# Substitutions in a minibinder against a CGNR zinc finger protein

The target was a zinc finger CGNR domain-containing protein from Nocardiaceae.

Target sequence: MQVVLDDYVVGASFATDLVNTSPRVWVEAGDALRDPQALHDLLDEHGLSPDALRNGRRLTGGELADVQALREEIRSILDAPTSDELVDRTDQLLQTVPHHVRLVPDAQFDYRWNALPDRRIDLTGELTLLIGYSLLGTLRTLGYERFRPCASPTCNGVFVDTSRGGRRRYCMPALCGNRINVANHRQRQRRT

Starting binder: MKKKEKWRKRNKKEAKEYYKYLKKHGTKEEIKLFKEIFKQFMKSGSFLLFQFLKGIYLKVKEKN

The predicted pose of the binder on its target:
Amino acid sequence: MQVVLDDYVVGASFATDLVNTSPRVWVEAGDALRDPQALHDLLDEHGLSPDALRNGRRLTGGELADVQALREEIRSILDAPTSDELVDRTDQLLQTVPHHVRLVPDAQFDYRWNALPDRRIDLTGELTLLIGYSLLGTLRTLGYERFRPCASPTCNGVFVDTSRGGRRRYCMPALCGNRINVANHRQRQRRT
Amino acid sequence: MKKKEKWRKRNKKEAKEYYKYLKKHGTKEEIKLFKEIFKQFMKSGSFLLFQFLKGIYLKVKEKN
């Protein structure tokens, strides 16, 4: 999977959806990354083709667990109280994957900065490079105000707003924008 | 692209099966919640909305 430093939208969008699979956001449903197929589908939704999954290789339960752990590290970055802390936490995560940057020509022969692993890396390493540089790219290009909690008062979700207008308010617009809260709905049912 | 379309079609088919199960075995409140999420999911095909529907289904199935 190619990590181009200037192409931050896909990785930021994937990071947003990834952190919101956590059971801390969706108490009623548990973990939305419930099995390897769920993670395959999430990767496909974002058009991601990790080298670790080439030739139809299936995710293992261990790899799923590693991505769930990475999700919590990414959440810690998105919870950063300042832009400086966001940078520091992201840099600490990126340092766990030995890598370097180099110019690589695209299809139009324009050189682009790429993050390349120093050696063969696993799925978690590929996602770390993509997400880490996408969050830094978003911060640099769009600003820290694009890193937001969900505006729904009963939702624990967070997101990174890469939209042109910069006016996204909800981690899941279709769900949280319609004021649906699964946990609150279950609590009211139990009390009656 | 084409892979994205295949799993969305699969997930929409499964969500309809979950809805049939919910109509038969869910409480009135569970069915209402499922239906609201289901309407949004059928429009978008969102991964997270599908997983929310599946989560509701699995919880109802577990208690029955």

All structures and binding changes here were predicted by computation, not measured.

## Step 1: F47W

Binder F47, in helix 3, lay against target A38, D41 and L42, with a backbone hydrogen bond to E45. F47W left a weaker predicted binder and was dropped. Tryptophan reached T21 but lost the hydrogen bond, and binder L48 lost target D17, suggesting that the larger ring fitted poorly.

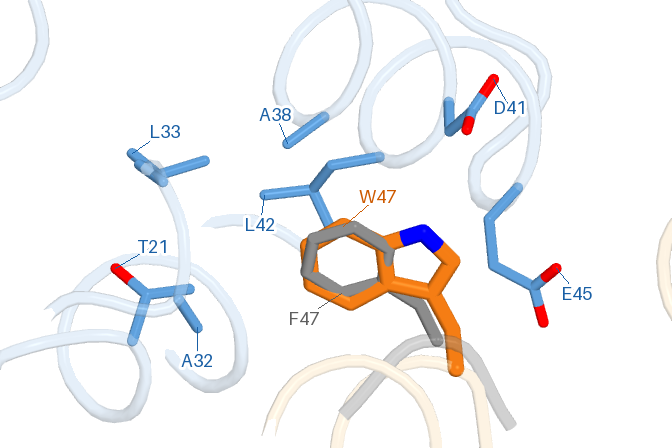
F47W near target T21, A38, D41, L42 and E45, with the old side chain gray, the new one orange and target residues blue. Only one of the repeated predictions is pictured each time, with dashes for its possible hydrogen bonds; only those that persist from model to model count as bonds in the text.

## Step 2: Q51W

Binder Q51, in helix 3, touched target A32 and hydrogen-bonded to R34. Q51W was flagged as probably tighter in the model and became the baseline. The pose shifted, and tryptophan spread across target W26, A29, G30, D31, A32 and R34, hydrogen-bonding to the G30 backbone. Covering this loop with a broad ring likely outweighed the lost bonds to R34.

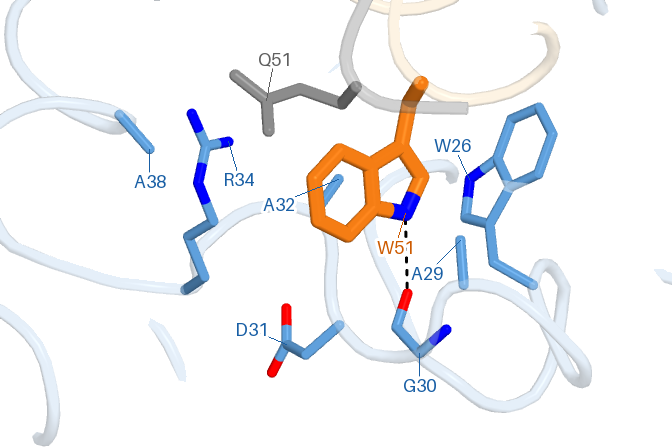
Q51W beside target W26, A29, G30, D31, A32 and R34.

## Step 3: K3Q+W7K

In binder helix 1, K3 sat near the like-charged target R58, while W7 contacted D41 and E45 and hydrogen-bonded to D44. If tested, K3Q+W7K would be expected to finish far behind the baseline, so it was discarded. No reliable pose emerged. Losing the ring may have been responsible, but the substitutions were not separated.

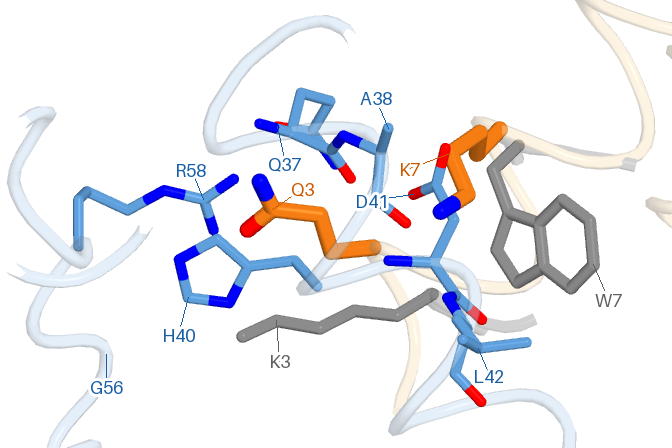
K3Q+W7K laid onto the earlier pose, near target D41 and R58.

## Step 4: E36Q+F52L

Binder E36, in helix 2, touched target I180, and F52, in helix 3, rested on W26 and L175. The modelled hold on the target became far looser, and the pair was dropped. Q36 kept I180, while L52 touched W26 and A29 but lost L175 as the pose shifted. Leucine may have been too small to span the site, though E36Q could also have contributed.

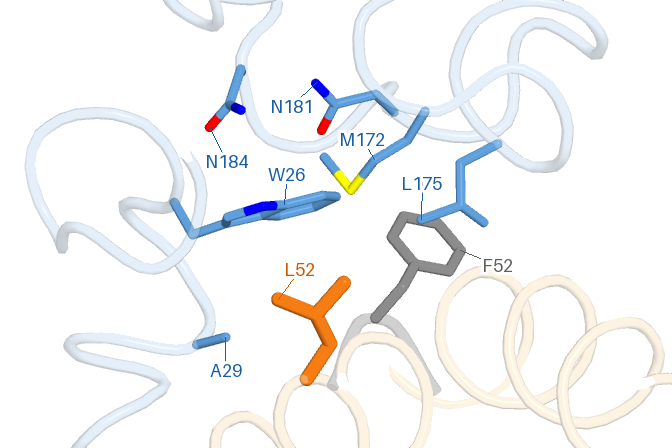
F52L near target W26, A29 and L175.

## Step 5: L58F

Binder L58, in helix 3, only grazed target A29. L58F left predicted affinity about as it was, and the baseline stood. Phenylalanine found no lasting contact, so the extra bulk apparently had nothing to cover.

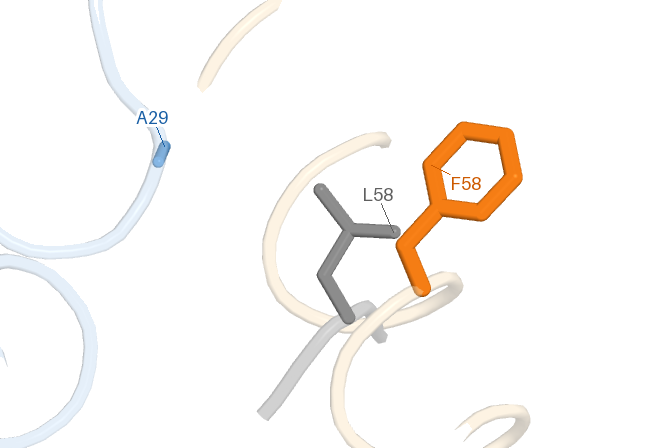
L58F near target A29.

## Step 6: K32L+L33Q

In binder helix 2, K32 brushed target I180 and L33 rested against it. With K32L+L33Q, the binder was predicted to bind better, and both were carried forward. Neither new side chain held a steady target contact, so the contacts did not explain the gain, and neither substitution could be credited alone.

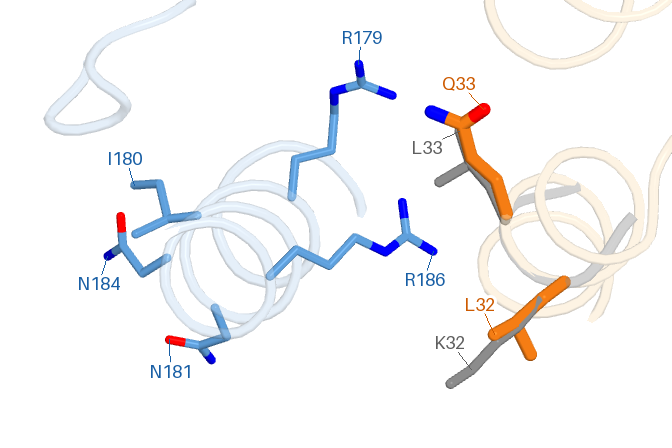
K32L+L33Q near target R179, I180, N181 and N184.

## Step 7: E29D

Binder E29, in helix 2, had no persistent contact with the target. E29D left an about equally good binder in the model and was not kept. The shorter acid also stayed unengaged. A hydrogen bond appeared between binder Q33 and target N181, without evident benefit.

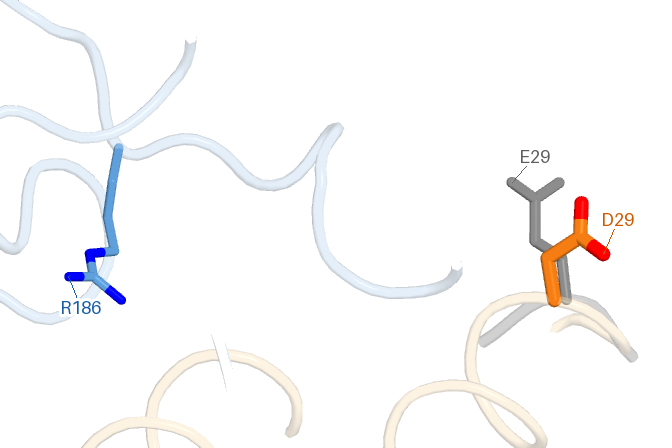
E29D near target R186.

## Step 8: W7R

Binder W7 still lay on target D41 and E45 and hydrogen-bonded to D44. W7R was flagged as likely far looser in the prediction and was set aside. Arginine touched D41 and formed a salt bridge with D44, but lost E45, while binder W51 lost target G30. An exposed salt bridge, competing with water, was probably a poor replacement for the ring's packing.

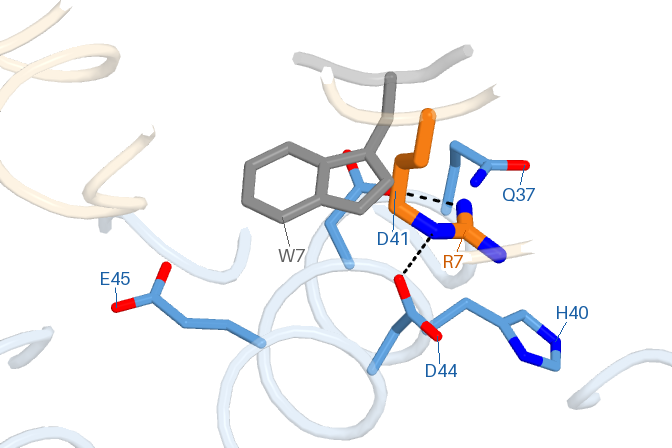
W7R beside target D41, D44 and E45.

## Step 9: W51Q

Binder W51 covered target W26 and the loop from A29 to R34. Reverting it with W51Q was expected to put the binder behind the baseline, so tryptophan stayed. Glutamine recovered its hydrogen bonds to R34 and kept A32 but left the rest uncovered, supporting the reading of step 2.

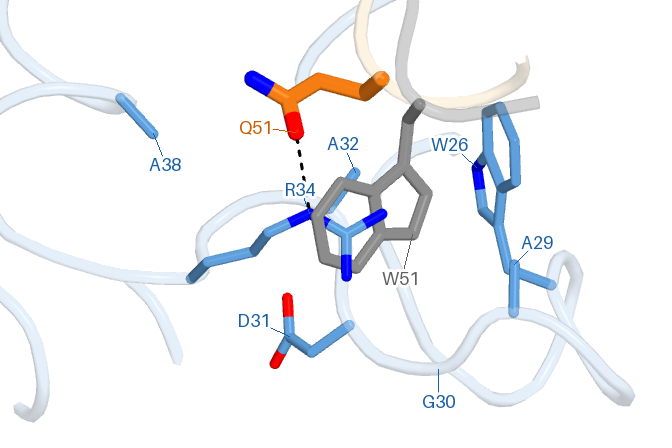
W51Q beside target W26, G30, A32 and R34.

## Step 10: W51M

The substitution was again at binder W51, with its loop contacts and hydrogen bond to the target G30 backbone. The computed hold became far looser, and W51M was rejected. The model could not place this binder with confidence. Methionine offers neither tryptophan's flat ring nor glutamine's hydrogen-bonding amide, which may explain why it fared so poorly.

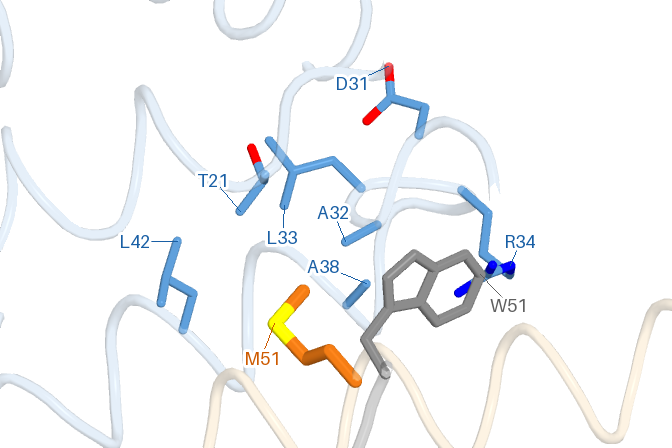
W51M near target D31, A32, R34 and A38.

## Step 11: L48I

Binder L48, in helix 3, nestled among target D17, N20, T21, W26 and M172. L48I greatly weakened predicted affinity and was dropped. No dependable pose was found. Isoleucine matches leucine in size but branches closer to the backbone, so this site probably demanded a particular shape.

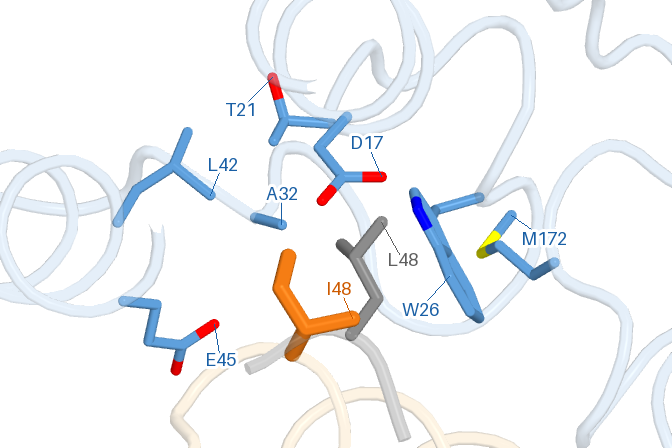
L48I among target D17, T21, W26 and M172.

## Step 12: W7R+F50Y

Binder W7 contacted target D41, D44 and E45, whereas F50, in helix 3, had no stable target contact. With W7R+F50Y, the binder was predicted to bind far worse, and the baseline stood. R7 formed salt bridges with D44 and E45, and Y50 remained unengaged. The pose shifted, costing binder F47 and L48 some contacts. W7R had done similarly alone, so it was probably enough to account for the loss.

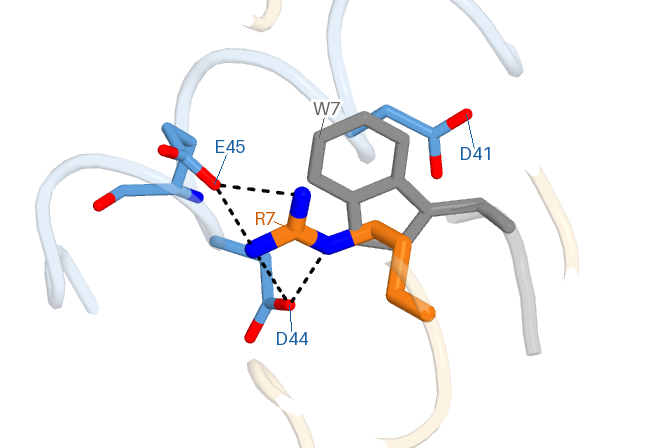
W7R beside target D41, D44 and E45.

## Step 13: K4F

Binder K4, in helix 1, touched target D44. K4F left a stronger predicted binder and became the baseline. Phenylalanine lay across D41, D44 and E45, while binder W7 moved its hydrogen bond from D44 to D41. The ring likely gained by covering the carbon portions of these acidic side chains, even though binder R10 lost its salt bridge with D41.

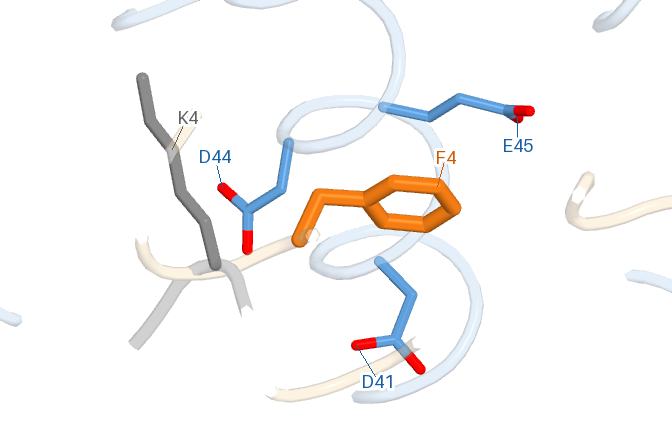
K4F beside target D41, D44 and E45.

## Step 14: F47L

Binder F47 now contacted target A32, A38, D41 and L42, retaining its backbone bond to E45. F47L was flagged as probably far looser in the model and was discarded. Leucine kept D41, L42 and the bond but lost both alanines. Together with step 1, this suggested a site sized for phenylalanine.

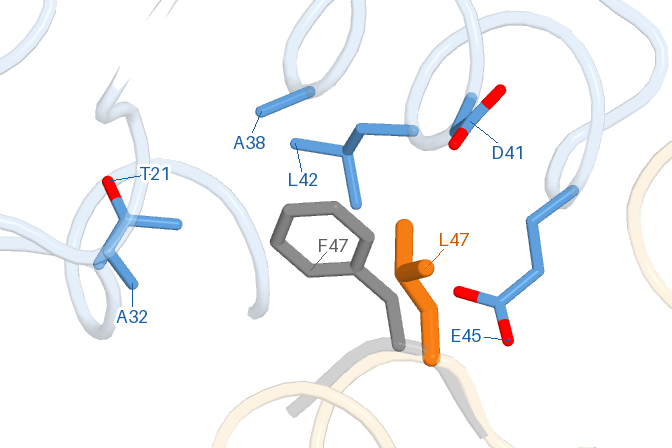
F47L near target A32, A38, D41, L42 and E45.

## Step 15: F4R

Binder F4 spanned target D41, D44 and E45. If tested, F4R would be expected to fall behind the baseline, so it was not adopted. Arginine touched D44 and hydrogen-bonded to the E45 backbone but lost D41. As with lysine, a complementary charge seemed to be worth less here than aromatic coverage.

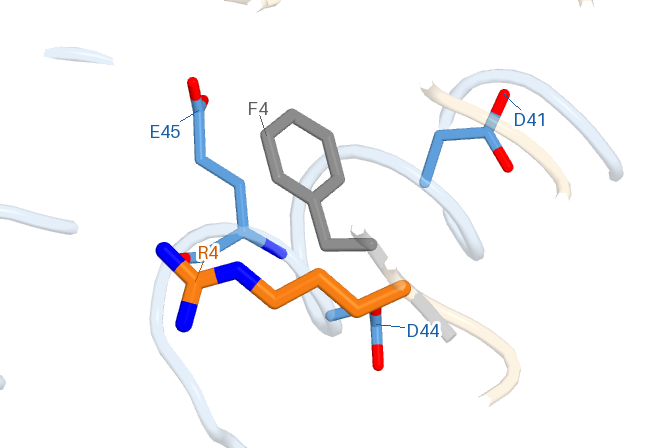
F4R beside target D41, D44 and E45.

## The final design

The best design came from step 13 and carried K4F, K32L, L33Q and Q51W. It was predicted to bind far better than the starting binder, with a confidently modelled interface.

Final binder: MKKFEKWRKRNKKEAKEYYKYLKKHGTKEEILQFKEIFKQFMKSGSFLLFWFLKGIYLKVKEKN

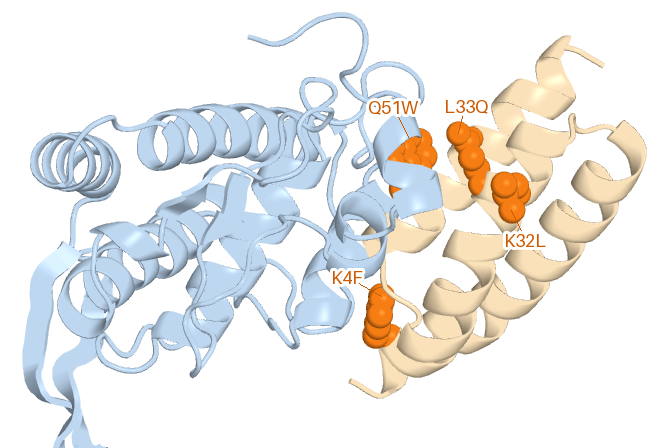
The final complex, with the target pale blue, the binder pale orange and side chains that differ from the start as orange spheres.

## What this target wants

The predictions favored closely fitted nonpolar side chains on binder helix 3: phenylalanine at 47 against target A38 and L42, leucine at 48 between T21, W26 and M172, and tryptophan at 51 over the A29 to R34 loop. Binder F52, bridging target W26 and L175, also looked worth keeping, though it was changed only in a pair.

On helix 1, they favored the aromatics F4 and W7 against the target's acidic D41, D44 and E45. On helix 2, they favored L32 with Q33 near target I180, for reasons that stayed unclear. The substitutions at peripheral binder positions 29 and 58 made little difference.

The predictions argued against trading interface rings for positive charges just because the target surface is acidic, and against resizing binder F47, shrinking W51 or altering the branching of L48.